# Mutating a nanobody against the Rv2175c wHTH domain

The target was the DNA-binding protein Rv2175c wHTH domain-containing protein from Actinomycetes.

Target sequence: MSETTGQVRFLRVAAVATRIGASESKVRIMIRKKLIAAERDGERGMYLVPETECDRYLADRRARSAA

Starting nanobody, numbered sequentially like the target: QVQLQESGGGLVQTGGSLRLSCKASGRTSSILTMAWSRQAPGKQREFVASIDWRSGSTYYSGSVKGRFTVSRDNAKETVYLQMNDLKPEDSAVYYCAAIAQPAGLPSDILDLYWGRGTQVTVSS

Here is the predicted structure of the unmutated complex.
């Protein structure tokens, strides 16, 4: 697993906001509260959210509203 | 797509030096940043150094600043990590990574690629 090459797509906060239908400020709050997982790019602190994490969040949100 | 191949790892004594190389191939024109990270057994992967592909600006983690230097050779599409004054705690698998902006997509969408890694072992 750790020896394989790979690729993953990341979204910056602006793209996350568009994808999930929220403001950029709201997205940053959600990341700080651990509602959406994000990586930081080194020590500079730019948030990078995996595309699959946005999909997970939307799926979880849909499941909660159906209940 | 971008493919990355690391080389230059090996066994070295404390205080020694190594130079790692990372050759990029494929759609390299989309690359924004190249980076090095490392992972020792039982530890989380950590950032080591990065270089902005166009500007050449470099960034380093505190643990390697002053000892490691990242550089690039534009003609060879290769990034180097010069590691000096090596310590046993520098022992790890070193990974090369590239951050690329795919053509035809918004600038807020990025692809991260990484290679297989190269082992660096520093003996006391």
């Amino acid at each position: 697993m750790s020896e394989t090459t790979g690729q993953v797509r990341f979204l910056r906060v602006a793209a996350v906001a568009t994808r999930i239908g929220a403001s950029e400020s709201k997205v940053r709050i959600m990341i700080r509260k651990k509602l959406i997982a994000a990586e930081r790019d080194g020590e500079r602190g730019m948030y990078l959210v995996p595309e699959t994490e946005c999909d997970r969040y939307l799926a979880d949100r849909r499941a909660r509203s159906a209940a | 797509q971008v493919q990355l191949q690391e080389s230059g790892g090996g066994l070295v004594q404390t205080g020694g030096s190594l130079r790692l190389s990372c050759k990029a191939s494929g759609r390299t024109s989309s690359i924004l940043t190249m980076a090095w990270s490392r992972q020792a057994p039982g530890k989380q992967r950590e950032f080591v150094a990065s270089i902005d592909w166009r500007s050449g600006s470099t960034y380093y983690s505190g643990s390697v600043k002053g000892r490691f230097t990242v550089s690039r050779d534009n003609a060879k599409e290769t990034v180097y990590l010069q590691m000096n004054d090596l310590k046993p705690e520098d022992s790890a698998v070193y990974y090369c990574a590239a951050i690329a902006q795919p053509a035809g997509l918004p600038s807020d969408i990025l692809d991260l690629y990484w290679g297989r890694g190269t082992q660096v072992t520093v003996s006391s």

All structures and effects on binding were predicted by computation, not measured.

## Trial 1: I109A

Relative to the starting design, I109A weakened the predicted interaction. Ile109, in the nanobody's CDR3 loop, had rested against target Arg9, whereas the alanine variant could not be placed reliably on the target. A methyl group probably covered too little of the arginine's hydrocarbon stem. Isoleucine was kept.

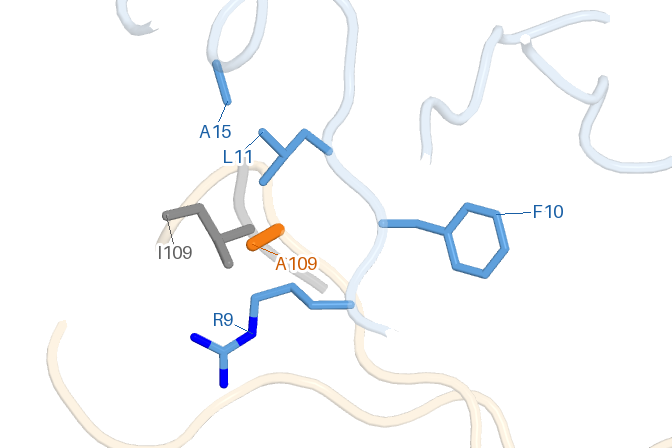
I109A near target Arg9, Phe10, Leu11 and Ala15, with the old side chain gray, the new one orange and target residues blue. In every panel, a dashed line is a polar contact in that particular model; the text follows the consensus of the predictions, so the two can differ.

## Trial 2: L110G

Predicted binding after L110G was reduced. Leu110 had formed a backbone hydrogen bond with target Phe10 and laid its side chain against target Arg12. With glycine, the binding arrangement became uncertain, perhaps because packing was lost and the loop loosened. Leucine stayed.

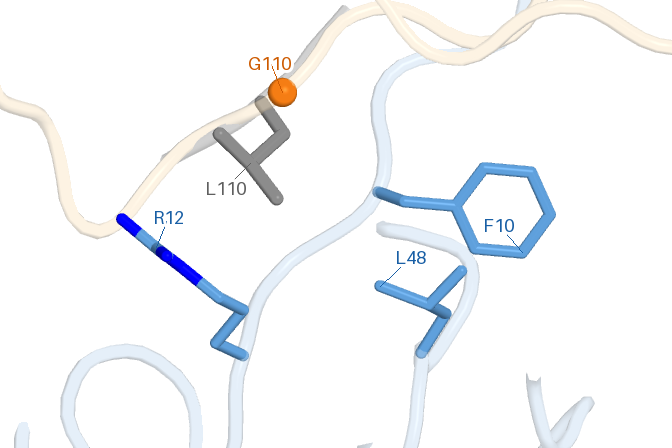
L110G with target Phe10, Arg12 and Leu48.

## Trial 3: D108G

Computed affinity after D108G stood above that of the starting design. In CDR3, Asp108 had touched target Arg12 and Ala15. Glycine gave up this packing but kept the backbone hydrogen bond to Arg12, which it may have made with less crowding or strain. This variant became the working design.

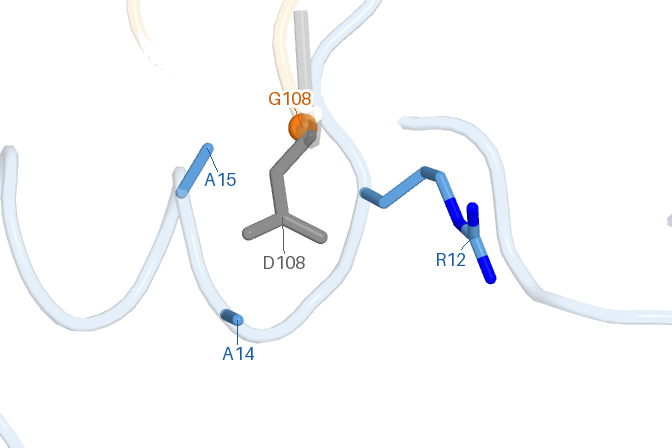
D108G with target Arg12, Ala14 and Ala15.

## Trial 4: L32Y

Modelled binding after L32Y was about the same. Neither leucine nor tyrosine at this CDR1 position made lasting contact with the target, so the ring apparently added nothing here. The working design kept leucine.

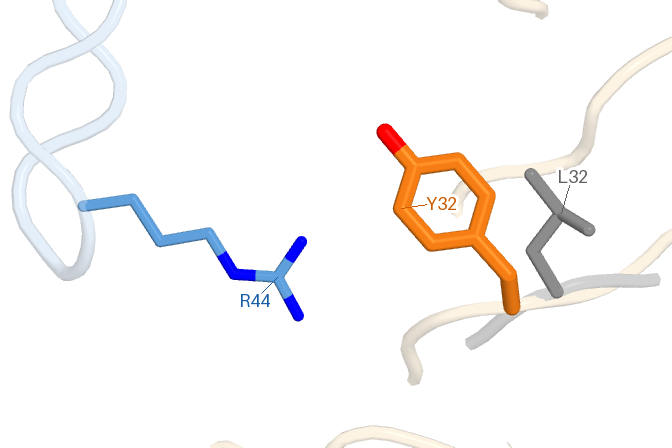
L32Y with target Arg44.

## Trial 5: G108Y

Introducing G108Y brought a steep decline in predicted binding. Gly108 had hydrogen-bonded to the backbone of target Arg12, but the tyrosine variant gave no dependable model of the complex. The site probably could not accommodate a large ring, and glycine was retained.

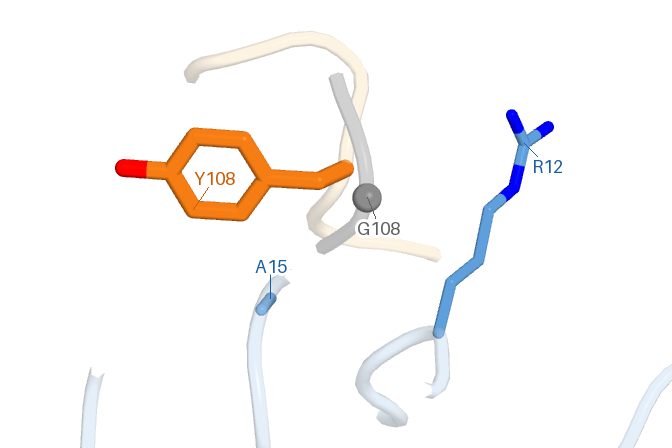
G108Y with target Arg12 and Ala15.

## Trial 6: I99Y

The prediction for I99Y was a gain. Ile99, in CDR3, had no persistent target contact, while the longer tyrosine just reached target Leu48. Nanobody Pro102 also met target Arg9 and nanobody Asp111 hydrogen-bonded to target Gln7, although nanobody Leu112 stopped packing against target Val8. The ring may have helped seat the loop on a nonpolar patch. Tyr99 was carried forward.

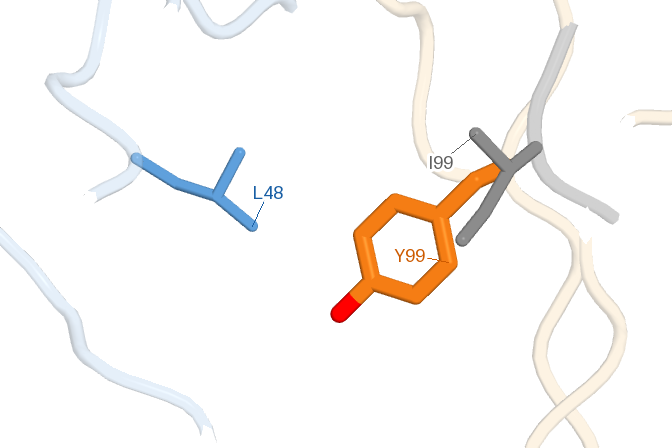
I99Y with target Leu48.

## Trial 7: L112R

Relative to the working design, L112R strengthened the predicted interaction. Like leucine, arginine at this CDR3 position hydrogen-bonded to the backbone of target Val8 and lay against target Phe10, but it added a salt bridge to target Glu39. Its long stem and flat guanidinium tip seemed to suit an aromatic ring beside an acid. Arg112 was adopted, although framework Trp114 lost its packing against target Gln7 and Val8.

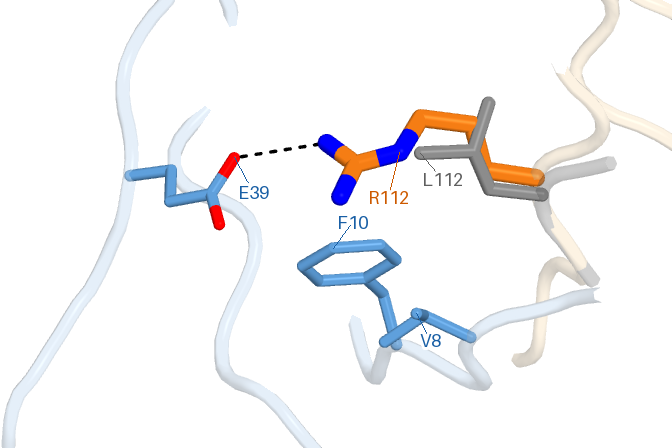
L112R with target Val8, Phe10 and Glu39.

## Trial 8: L32Y

Predicted binding after L32Y, retested with Tyr99 and Arg112 in place, was improved. Leucine had made no regular contact, but tyrosine now leaned on target Arg12. Nanobody Leu110 also reached target Met46, while nanobody Pro102 left target Arg9. The intervening mutations may have repositioned the nanobody, giving the same substitution a different effect. Tyr32 joined the working design.

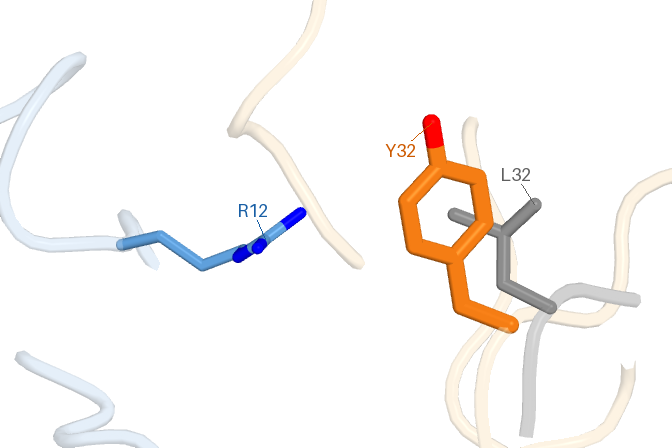
L32Y with target Arg12.

## Trial 9: S50L

Computed affinity after S50L fell below that of the working design. Serine and leucine at this CDR2 position both only grazed target Asp41. Nanobody Asp111 gained a hydrogen bond to target Gln7, but Tyr32 and Leu110 lost their packing against target Arg12 and Met46, respectively. A branched, nonpolar group near the acid may have shifted the interface. Serine stayed.

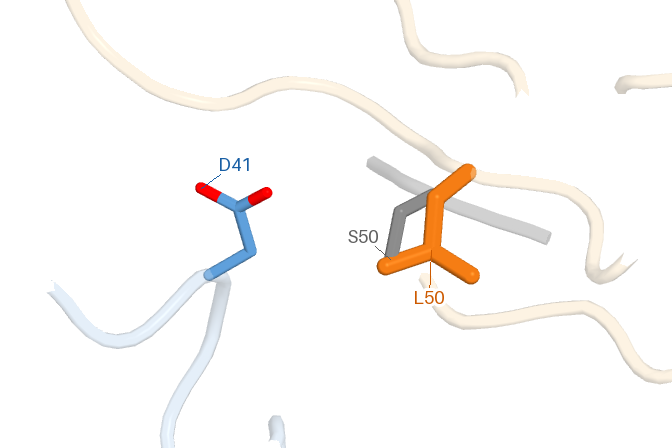
S50L with target Asp41.

## Trial 10: S50H

Modelled binding after S50H was stronger. Serine had brushed target Asp41, yet histidine made no consistent target contact. Framework Tyr95 gained packing against target Met1, and nanobody Tyr99 lost packing against target Phe10. These changes did not clearly explain the result. His50 was carried forward.

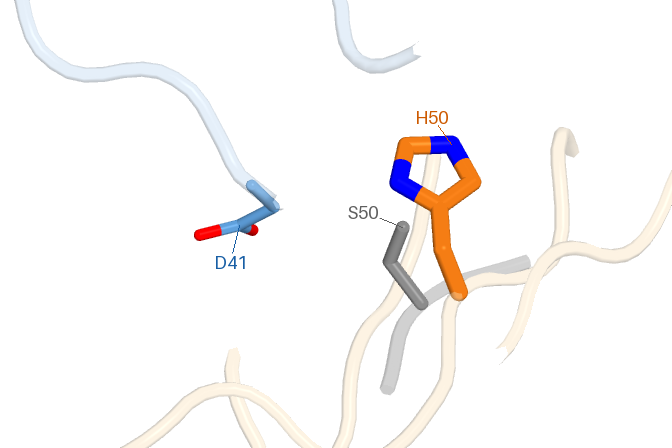
S50H with target Asp41.

## Trial 11: S107E

Introducing S107E produced essentially no shift in predicted binding. Ser107, in CDR3, had only skimmed target Arg12, and glutamate did not engage the target despite its complementary charge. Framework Arg45 and Tyr95 lost contact with target Met1 at no evident cost. Serine was kept.

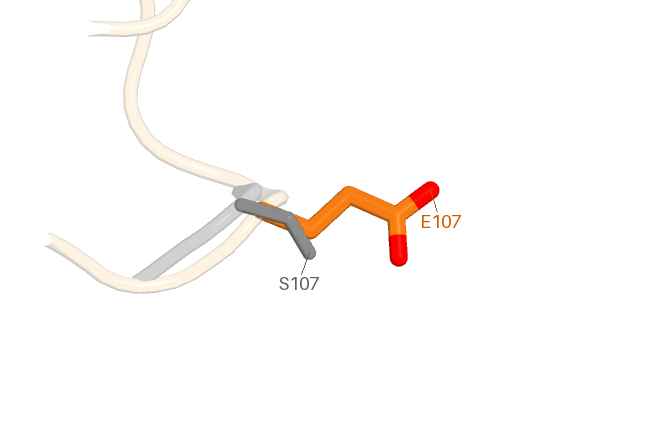
S107E, with no target residue near enough to be drawn.

## Trial 12: L110Q

The prediction for L110Q was a large loss. Glutamine preserved the backbone bond to target Phe10 but exchanged leucine's packing on target Arg12 and Met46 for contact with target Leu48. Nanobody Tyr32 and Tyr59 also disengaged from target Arg12 and Arg44, respectively. Together with the glycine result, this suggested a need for nonpolar bulk, and Leu110 remained.

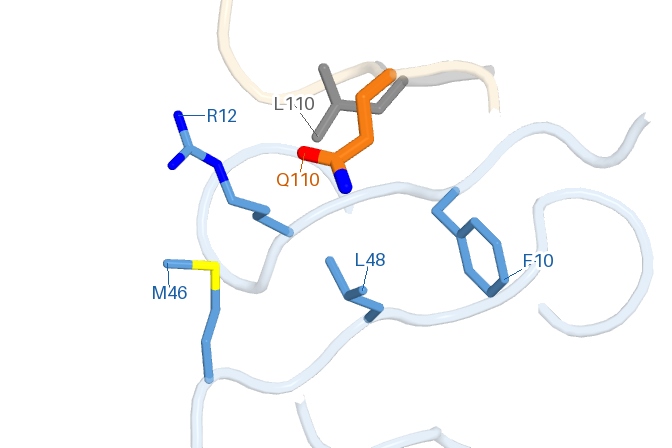
L110Q with target Phe10, Arg12, Met46 and Leu48.

## Trial 13: Y32R

Relative to the working design, Y32R left the predicted interaction neither stronger nor weaker. Tyrosine had hydrogen-bonded to target Arg12 and packed against it and target Met46; arginine kept none of these contacts. Nanobody His50, however, now touched and hydrogen-bonded to target Asp41, which may have compensated. Tyr32 was retained.

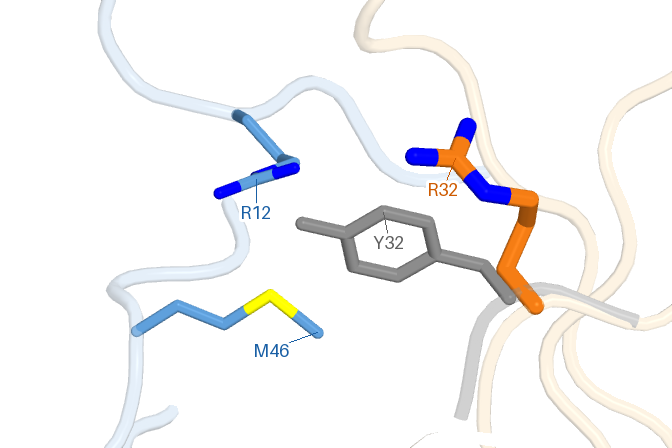
Y32R with target Arg12 and Met46.

## Trial 14: R112N

Predicted binding after R112N was reduced. Asparagine maintained the backbone bond to target Val8 and the packing on target Phe10, but, being short and neutral, lost the salt bridge to target Glu39. That probably contributed, as may the loss of nanobody Tyr32's packing on target Arg12. Arginine stayed.

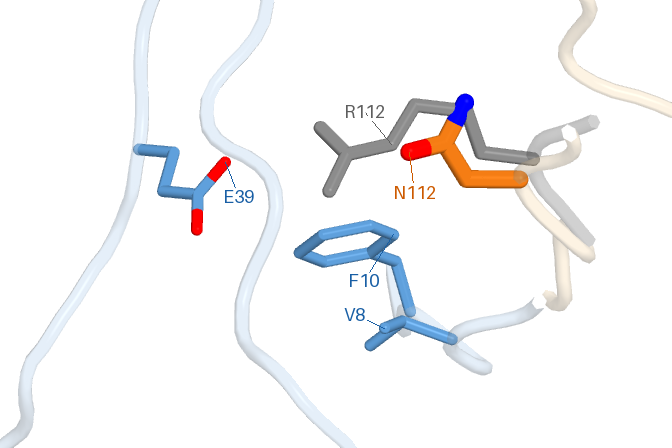
R112N with target Val8, Phe10 and Glu39.

## Trial 15: D111E

Computed affinity after D111E stood far below that of the working design. Glutamate at this CDR3 position kept aspartate's salt bridge to target Arg9 and its packing on target Gln7 and Arg9, even adding a hydrogen bond to Gln7. Framework contacts with target Met1 disappeared, but S107E had shed those harmlessly. The contacts therefore did not explain the penalty, though the extra methylene may have strained the fit. Asp111 was kept.

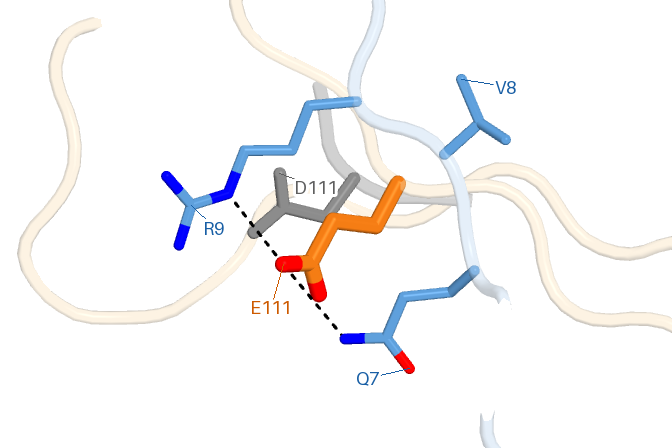
D111E with target Gln7, Val8 and Arg9.

## Trial 16: G108K

Modelled binding after G108K was much weaker. Lysine preserved glycine's backbone bond to target Arg12 and added contacts with target Ala14 and Ala15. Since aspartate, tyrosine and lysine had all fared worse than glycine, the likely cause was limited room or a backbone shape that favored glycine. Gly108 remained.

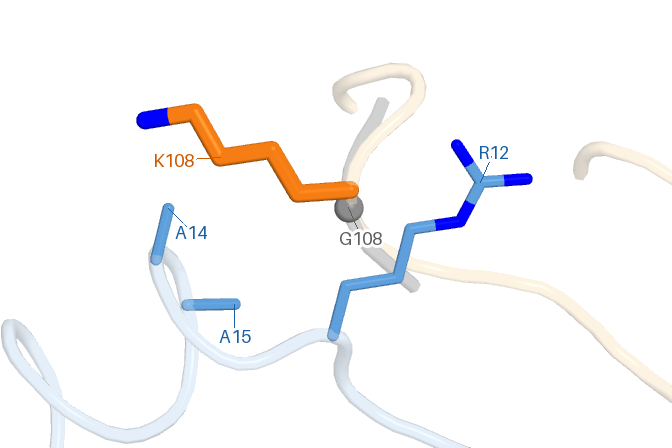
G108K with target Arg12, Ala14 and Ala15.

## Trial 17: Y99R

Introducing Y99R caused a sharp decline in predicted binding. Arginine still touched target Leu48, as tyrosine had, and formed salt bridges with target Glu39 and Asp41. Nanobody Tyr32, however, lost its hold on target Arg12. The new ion pairs may not have repaid the cost of replacing a ring with a partly buried charge. Tyrosine stayed.

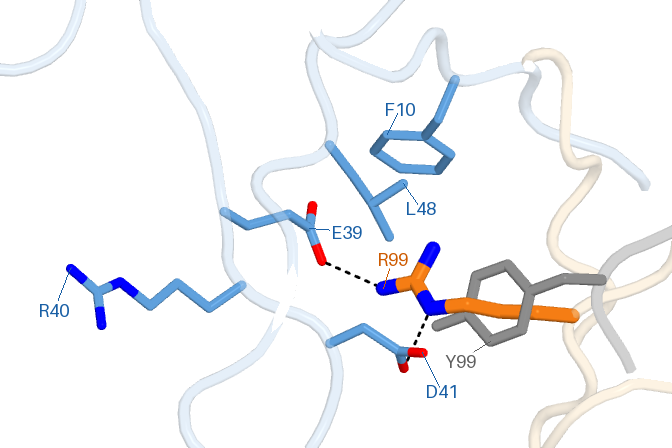
Y99R with target Phe10, Glu39, Arg40, Asp41 and Leu48.

## Trial 18: R112K

The prediction for R112K was a large loss. Lysine reproduced arginine's contacts with target Val8, Phe10 and Glu39, salt bridge included, and added packing on Val8. Nanobody Tyr32, Arg45 and Phe47 lost packing on target Arg12, Met1 and Asp41, respectively. Lysine fared worse even than neutral asparagine, so charge alone could not account for arginine's advantage; the guanidinium's shape may have mattered. Arg112 was retained.

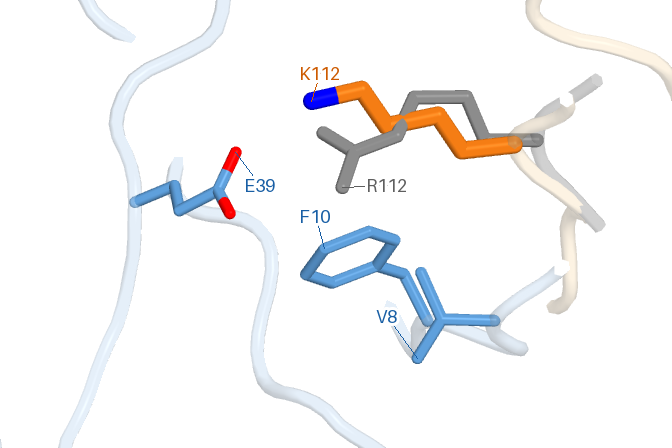
R112K with target Val8, Phe10 and Glu39.

## The final design and what the target favored

The best design carried L32Y/S50H/I99Y/D108G/L112R. It had a confidently modelled interface and was predicted to bind far better than the starting nanobody.

Final sequence: QVQLQESGGGLVQTGGSLRLSCKASGRTSSIYTMAWSRQAPGKQREFVAHIDWRSGSTYYSGSVKGRFTVSRDNAKETVYLQMNDLKPEDSAVYYCAAYAQPAGLPSGILDRYWGRGTQVTVSS

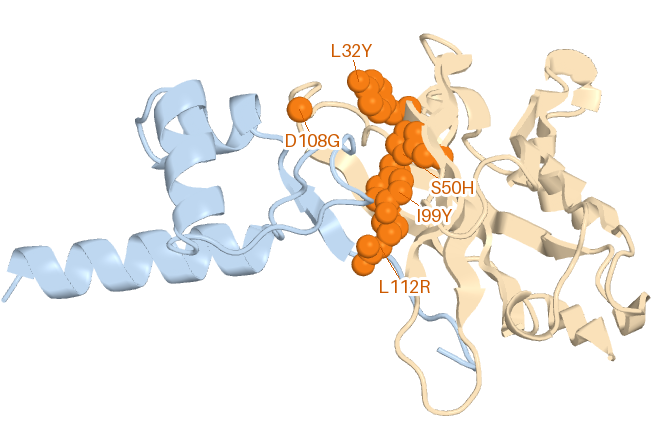
The final complex, with the target pale blue, the nanobody pale orange and side chains that differ from the start as orange spheres.

CDR3 carried the interface, with nanobody positions 108, 110 and 112 forming backbone hydrogen bonds to target Arg12, Phe10 and Val8. Along this stretch, the predictions favored glycine at 108, nonpolar bulk from Ile109 against target Arg9 and from Leu110 against target Arg12 and Met46, the short acid Asp111 paired with Arg9, and Arg112 spanning target Phe10 and Glu39.

Around that core, they favored nanobody Tyr99 against target Leu48 and, for unclear reasons, histidine at 50. Tyrosine at 32 helped only in the later background and could be exchanged for arginine.

The predictions disfavored larger residues at 108, truncation at 109 or 110, glutamine at 110, leucine at 50, arginine at 99 and asparagine at 112. Even the charge-preserving D111E and R112K were heavily penalized, suggesting that this target required the right side-chain shape as well as the right charge.